Designing an antibody against the OCT domain of Obg

How does an antibody grip a surface where oily side chains lie among acidic ones? It has to cover the oily patch while finding partners for the nearby charges and exposed backbone, which would otherwise be content in water. That is the problem posed by this site on the OCT domain of the GTPase Obg from Mycolicibacterium paratuberculosis. All structures here are generated by a model, and all effects on binding are predicted from them, not measured.

The target sequence is: PVPVDDSGFRVEPDPRQPGAFVVSGARPERWVRQTNFDNDEAVGYLADRLARLGVEEELLRLGARPGCAVTIGDMTFDWEP

The starting antibody Fv is: VH: EVQLVQSGAEVKKPGASVKVSCKASGYSFADLKLHWVRQAPGQGLEWIGGINLKADLPFYRRKFQGRVTMTADTSTSTVYMELSSLRSEDTAVYYCARVVHYDDGLGVYWGQGTLVTVSS VL: DVQVTQSPSSLSASVGDRVTITCRSSQSLLDKKGKNQLSWYLHKPGKAPQLLIYEASNRASGVPDRFSGSGSGTDFTLTISSLQPEDFATYYCQQTLYEPRTFGQGTKVEIK

The predicted pose of the binder on its target:
Amino acid sequence: PVPVDDSGFRVEPDPRQPGAFVVSGARPERWVRQTNFDNDEAVGYLADRLARLGVEEELLRLGARPGCAVTIGDMTFDWEP
Amino acid sequence: EVQLVQSGAEVKKPGASVKVSCKASGYSFADLKLHWVRQAPGQGLEWIGGINLKADLPFYRRKFQGRVTMTADTSTSTVYMELSSLRSEDTAVYYCARVVHYDDGLGVYWGQGTLVTVSS
Amino acid sequence: DVQVTQSPSSLSASVGDRVTITCRSSQSLLDKKGKNQLSWYLHKPGKAPQLLIYEASNRASGVPDRFSGSGSGTDFTLTISSLQPEDFATYYCQQTLYEPRTFGQGTKVEIK
Repeated sequence: PVPVDDSGFRVEPDPRQPGAFVVSGARPERWVRQTNFDNDEAVGYLADRLARLGVEEELLRLGARPGCAVTIGDMTFDWEP
Repeated sequence: EVQLVQSGAEVKKPGASVKVSCKASGYSFADLKLHWVRQAPGQGLEWIGGINLKADLPFYRRKFQGRVTMTADTSTSTVYMELSSLRSEDTAVYYCARVVHYDDGLGVYWGQGTLVTVSS
Repeated sequence: DVQVTQSPSSLSASVGDRVTITCRSSQSLLDKKGKNQLSWYLHKPGKAPQLLIYEASNRASGVPDRFSGSGSGTDFTLTISSLQPEDFATYYCQQTLYEPRTFGQGTKVEIK
């Protein structure tokens, strides 16, 4: 089997939309892809996992404001800290 | 018991925005999970995104990033989908749909559809 | 994105015929609870879509017995055992295991 990719993540400003961000990384992308957004508990769990990984802290460091768009993999969200 | 009533048809020029409403009645609005699906002429159904009101979370397919916003007004029990920077390819019937998970089944309830026409 | 592909794209049939439509997913749709997250919808011009089948094989409330779903993993089938005049429509499968959710391209069923 192929070794697992880097376990880290990156947060970058989205060049297509001022004030928006893109989160990349094998784990955050997988977590989002597998989360049922109709399930309130699953959404909470995703938020906790992203925060523990450091995604929320990095967004804040880069100046993300409440309500900004955050794209992870093939999904985009309006972010609330 | 569950009814979803959408706003009426819209005609827009390229570059404009459209805001389609979906009023939910006969159910607790605070627990609403609502999705938006469109169908362009001669095309199939395309999922756009949704909103989980209890989690206060709008979520969108990346294809629509930067152009779609979904919001809710609890005082009127209405969800809105706004699509900006319209192109002719956005001409479609837009549907809102509510997904309900029962103990012994699944229900999906649809609005009547809103035709949005984008033409010069 | 997980692709779901329907076959055929269209068909013509007579009242009383048995009709089958297939849906193939690029990834398994079997969830951790052993349920296949695959739905079937019927869509007529001028009307909202209507849920027919959820979790691959469960008929939604009010859906006639002539509609049935089968399959698991990546391969699924919708069967109409005896086609009725009101069954003229376009049929869609949809996977709901992975986000974003995706529809098949549709199968148009025309009655001769």

Heavy and light chain residues carry the prefixes H: and L: and are numbered sequentially along each chain. Residues without a prefix belong to the target.

At the start, H:Leu57 and H:Phe59 of CDR-H2 cover a hydrophobic patch made of Phe37, Val43, Met75 and Phe77, while H:Tyr60 pairs backbones with Thr76 on a target strand. H:Lys33, H:Lys54 and L:Arg101 meet the acidic pair Asp38 and Asp40, and CDR-L3 lies against Arg33 and Gln34. Each design is made from the current lead, the best design so far, and compared with it.

What verdict would you give L:Glu99 to Met for binding the target? Favourable; predicted binding goes up. The glutamate, in CDR-L3, makes a backbone hydrogen bond with Arg33 and rests against Phe37 and Met75. Methionine keeps all of this and also packs against Arg33. An uncharged side chain probably suits these oily neighbours better than a carboxylate, which is costly to take out of water. This design becomes the current lead.

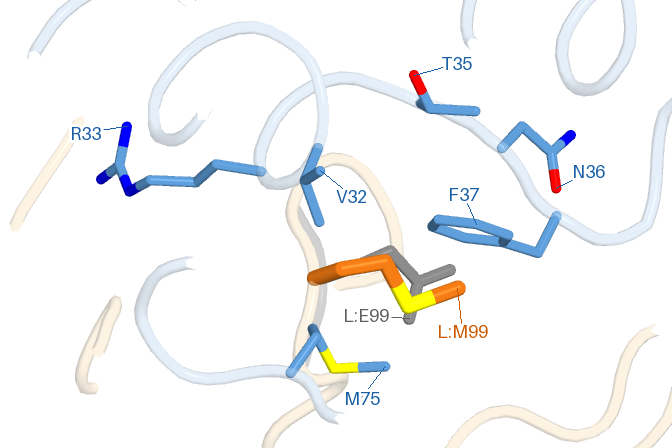
L:Glu99 to Met near Arg33, Phe37 and Met75, with the old side chain in gray, the new one in orange and target residues in blue. In every panel, a dashed line is a polar contact in that particular model; the text counts only contacts that most of the models share.

Would H:Phe59 to Val be a gain or a loss for binding? A predicted loss. Valine still reaches Phe37, Met75 and Phe77, but a small branched side chain probably covers them less fully than a broad aromatic ring. Elsewhere, H:His35 stops packing against Asp38 and H:Gln65 loses its hydrogen bond to Gln17. The phenylalanine stays.

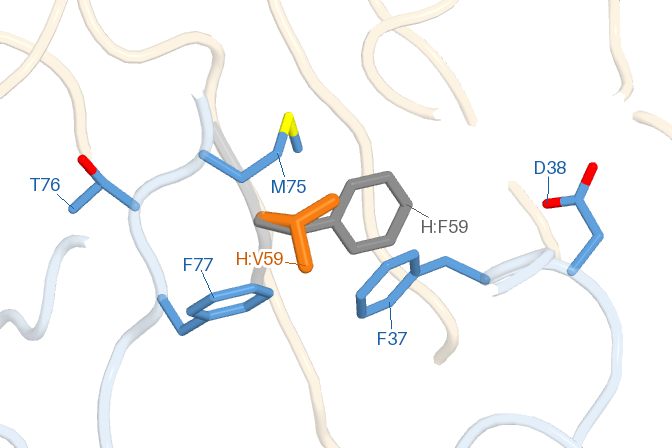
H:Phe59 to Val, shown with Phe37, Met75 and Phe77 of the target.

Would H:Lys33 to Asn, together with L:Tyr98 to Ser, compromise the antibody's hold? Yes, the modelled hold weakens. In CDR-H1, asparagine hydrogen bonds to the backbone of Asp38 but gives up the lysine's salt bridge with Asp40. In CDR-L3, serine only grazes Arg33, where tyrosine lies against both Arg33 and Gln34. H:His101 gains a hydrogen bond to Asp38, but those from H:Asn52 to Asp40 and from L:Gln27 to Arg33 disappear. The lost charge pair, the lost ring or both could be responsible, and neither swap is kept.

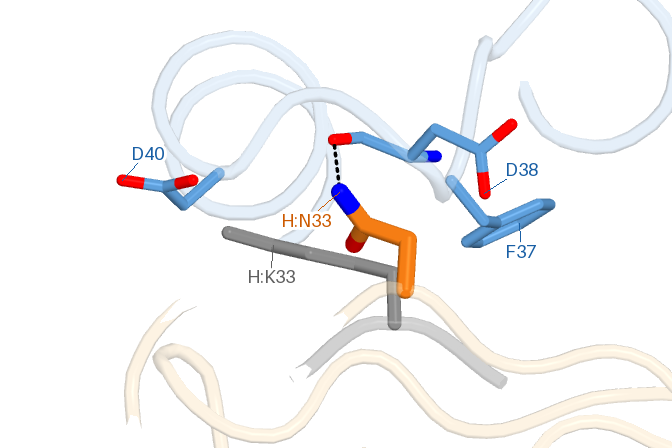
H:Lys33 to Asn, shown with Phe37, Asp38 and Asp40.

Put plainly, does H:Val99 to Ile help or harm binding? Neither, really, by the prediction. This CDR-H3 residue only brushes Asp38 in either form, so the extra carbon seems to find nothing to fill. H:Leu57 slips off Phe37 and H:Tyr60 stops packing against Asp78, with no clear net effect. The current lead keeps its valine.

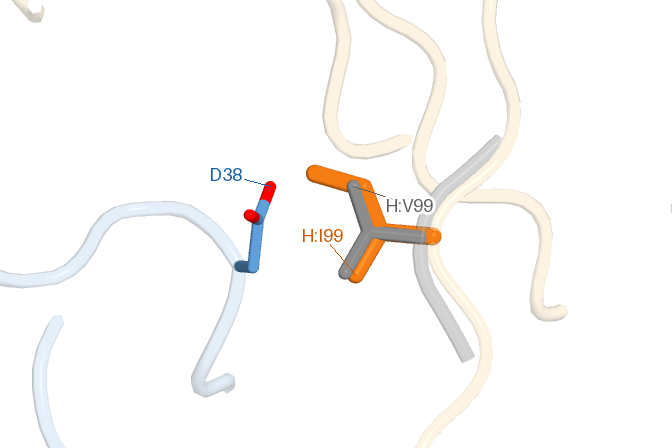
H:Val99 to Ile, shown with Asp38.

How would you judge H:Pro58 to Thr for binding the target? Favourably; computed binding rises. The proline, in CDR-H2, lies against Asp78 on the target strand, but it has no amide hydrogen to donate. Threonine keeps the packing and adds a backbone-to-backbone hydrogen bond with Asp78, extending the pairing that H:Tyr60 makes with Thr76. That plausibly outweighs the loss of H:Tyr60's packing on Asp78 and of H:Gln65's hydrogen bond to Asp14. The swap joins L:Met99 in the current lead.

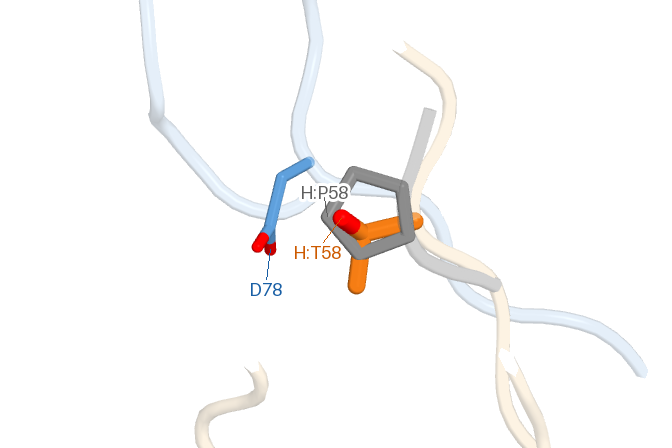
H:Pro58 to Thr, shown with Asp78.

Is H:His101 to Phe a gain or a loss? Neither one; predicted binding is about the same. The histidine, in CDR-H3, scarcely reaches Asp38, whereas phenylalanine settles against it. A nonpolar ring has little to offer a carboxylate, which may be why the closer contact earns nothing. The swap is not carried forward.

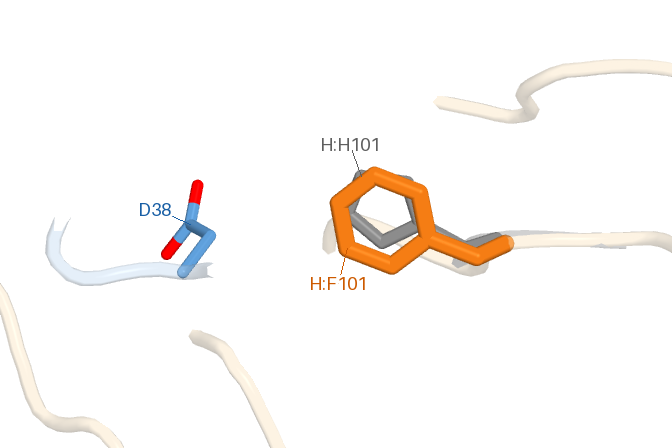
H:His101 to Phe, shown with Asp38.

Would H:Ala55 to Glu, along with L:Met99 to Asn, loosen the hold on the target? Unlikely; the hold is predicted to tighten slightly. L:Asn99 keeps the methionine's contacts with Arg33, Phe37 and Met75 and adds hydrogen bonds to the backbone of Val32 and Thr35, a job that suits a neutral amide. In CDR-H2, H:Glu55 keeps the alanine's contact with Val43 and also reaches Asp40, at the price of bringing like charges together. Next door, H:Lys54 regains a salt bridge with Asp40. The new hydrogen bonds are an appealing explanation, but the swaps come together and neither can claim the credit. Both enter the current lead.

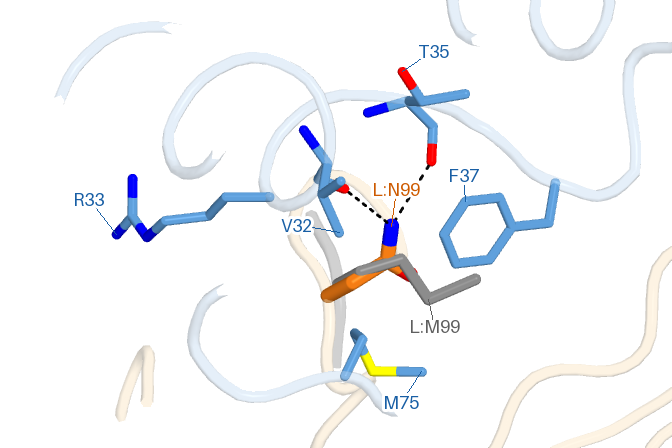
L:Met99 to Asn, shown with Val32, Arg33, Thr35, Phe37 and Met75.

Does pairing H:Thr58 to Trp with L:Asn99 to Leu help or harm? It harms predicted binding, and badly. Tryptophan retains the backbone bond and packing with Asp78. Leucine retains the backbone bond with Arg33 and still touches Phe37 and Met75, but it loses the hydrogen bonds to Val32 and Thr35 and the packing against Arg33. H:Arg62 also lets go of the Gly73 backbone. Methionine serves fairly well without the asparagine's hydrogen bonds, so their loss is unlikely to be the whole story. The branched leucine or the bulky tryptophan may fit poorly, and both are dropped.

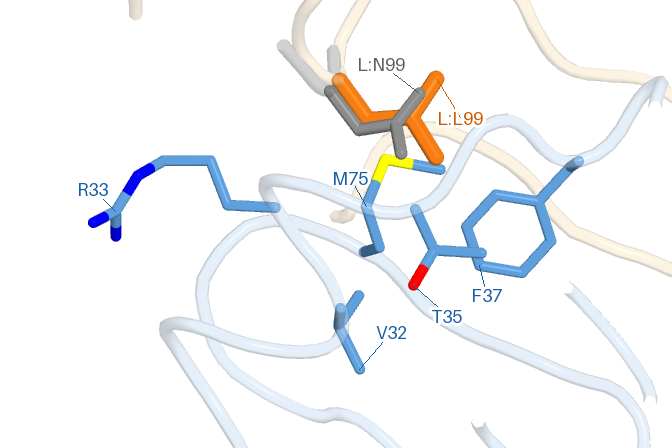
L:Asn99 to Leu, shown with Val32, Arg33, Thr35, Phe37 and Met75.

What verdict does L:Tyr98 to Phe earn? Neutral; modelled binding is flat. Phenylalanine lies against Arg33 and Gln34 just as tyrosine does, which suggests that the ring makes the contact and the hydroxyl adds little. Elsewhere, H:His101 comes against Asp38 and H:Lys54 loses its salt bridge with Asp40. Tyrosine remains in the current lead.

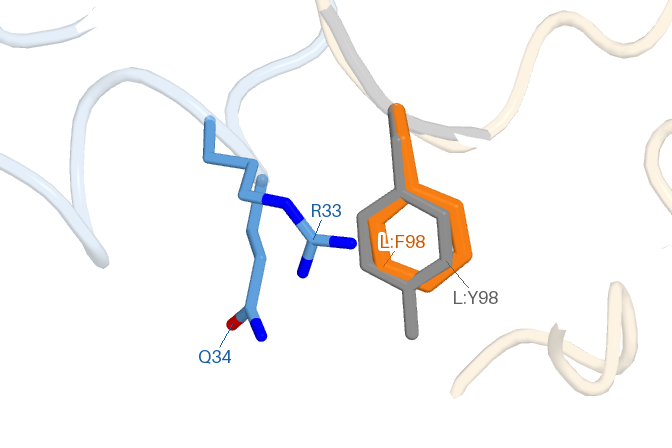
L:Tyr98 to Phe, shown with Arg33 and Gln34.

Would binding gain or lose from H:Asp56 to Asn? Neither, as computed. The aspartate, in CDR-H2, sits near the like charge of Glu80. Asparagine removes that repulsion but hardly touches Glu80, and H:Gln65 loses its hydrogen bond to Asp14. Water may already screen these acids enough that there is little to relieve. The current lead is unchanged.

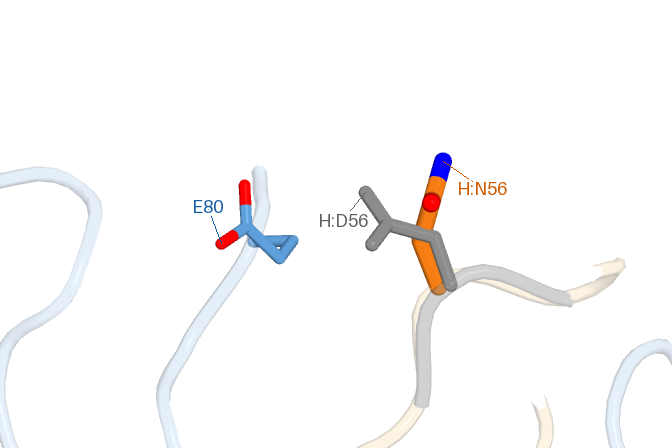
H:Asp56 to Asn, shown with Glu80.

Is H:Val99 to Lys likely to compromise the hold? No; the hold is expected to stay about the same. In the current lead the valine rests against Asp38. Lysine could in principle pair with that acid, but it makes only glancing contact and forms no salt bridge. The hydrogen bonding between H:Thr58 and Asp78 also rearranges. Simply placing an opposite charge nearby appears to be insufficient, and the valine stays.

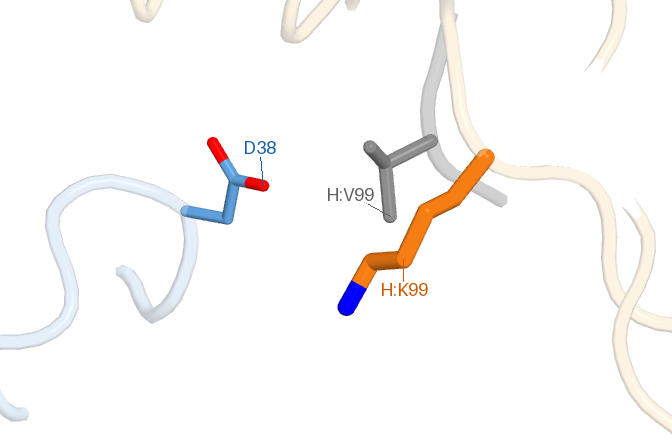
H:Val99 to Lys, shown with Asp38.

Plainly, do L:Asn99 to Asp and L:Arg101 to Asp together help or harm? They harm predicted binding severely. Before the swaps, the asparagine bonds to the backbone of Val32 and Thr35, and the arginine, also in CDR-L3, makes a hydrogen bond to Asn36 and a salt bridge with Asp38. Afterwards the antibody cannot be placed on the target with confidence, so there are no new contacts to read. Putting one acid beside the oily patch and another opposite Asp38 is a likely cause, though their shares cannot be separated. Neither is kept.

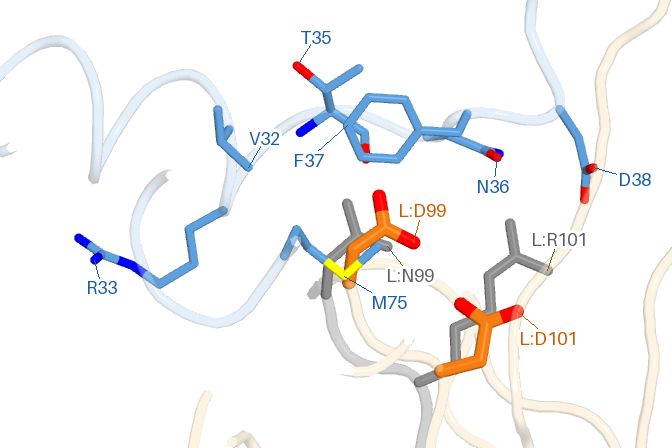
L:Asn99 to Asp and L:Arg101 to Asp, shown with Val32, Thr35, Asn36, Phe37 and Asp38.

What is the verdict on H:Glu55 to Ala combined with L:Leu97 to Arg? Neutral; predicted binding holds level. Alanine keeps the contact with Val43 and sheds both the packing and the repulsion at Asp40, while H:Lys54 trades its salt bridge there for simple packing. In CDR-L3, arginine skims Arg33 and Gln34 as lightly as leucine does. The result hints that H:Glu55 is dispensable, although the second swap prevents a clean test. The current lead stands.

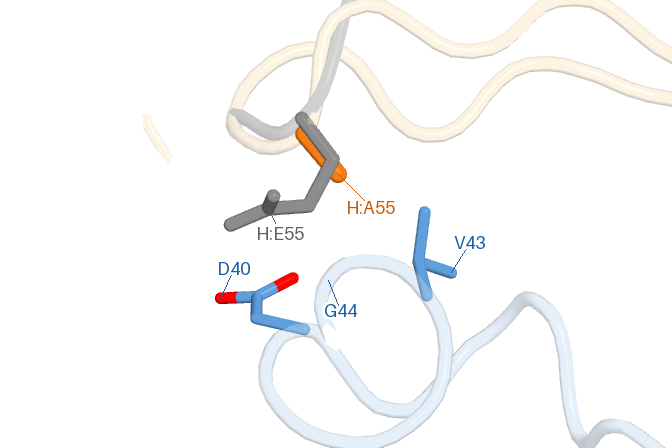
H:Glu55 to Ala, shown with Asp40, Val43 and Gly44.

Would L:Lys32 to Asp be a gain or a loss? Neither one, in the prediction. This CDR-L1 position makes no lasting contact with the target in either form, which probably explains why its charge can be reversed. Some packing appears elsewhere, from H:Arg62 to Arg16 and from L:Pro100 to Asp74 and Met75, without a clear benefit. The lysine stays.

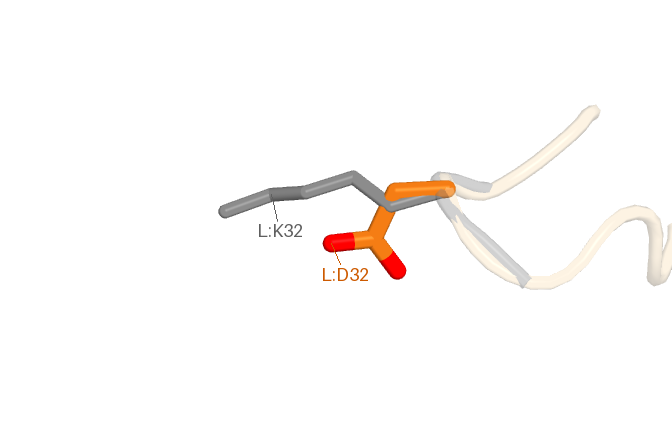
L:Lys32 to Asp, with no target residue close enough to be drawn.

Which design comes out best overall? The one that differs from the start by H:Ala55 to Glu, H:Pro58 to Thr and L:Glu99 to Asn. It is predicted to bind far better than the starting antibody, and its interface is modelled with confidence.

Its sequence is: VH: EVQLVQSGAEVKKPGASVKVSCKASGYSFADLKLHWVRQAPGQGLEWIGGINLKEDLTFYRRKFQGRVTMTADTSTSTVYMELSSLRSEDTAVYYCARVVHYDDGLGVYWGQGTLVTVSS VL: DVQVTQSPSSLSASVGDRVTITCRSSQSLLDKKGKNQLSWYLHKPGKAPQLLIYEASNRASGVPDRFSGSGSGTDFTLTISSLQPEDFATYYCQQTLYNPRTFGQGTKVEIK

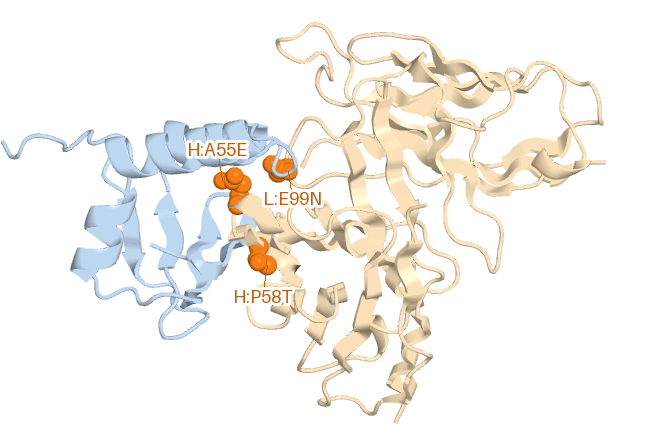
The whole final complex, with the target in pale blue, the antibody in pale orange and the side chains that differ from the start as orange spheres.

So what does this target want from a binder? The predictions favour hydrophobic cover bordered by backbone hydrogen bonds. H:Leu57, H:Phe59 and H:Trp47 cover the patch around Phe37, Met75 and Phe77, and the large ring of H:Phe59 does better than valine. H:Thr58 and H:Tyr60 pair with the target strand at Asp78 and Thr76, with the small, hydrogen-donating threonine preferred to proline. At L:99 the favoured side chains are uncharged: methionine, or an asparagine that can bond to the target's backbone. The best design also keeps positive partners for the acids, L:Arg101 for Asp38 and H:Lys33 for Asp40, and a ring at L:98, where tyrosine and phenylalanine serve about equally.

The predictions advise against shrinking H:Phe59, removing H:Lys33 together with the L:98 ring, combining tryptophan at H:58 with leucine at L:99, and making both L:99 and L:101 acidic. They show little to gain from the swaps tried at the fringe of the interface, at H:56, H:99, H:101 and L:32.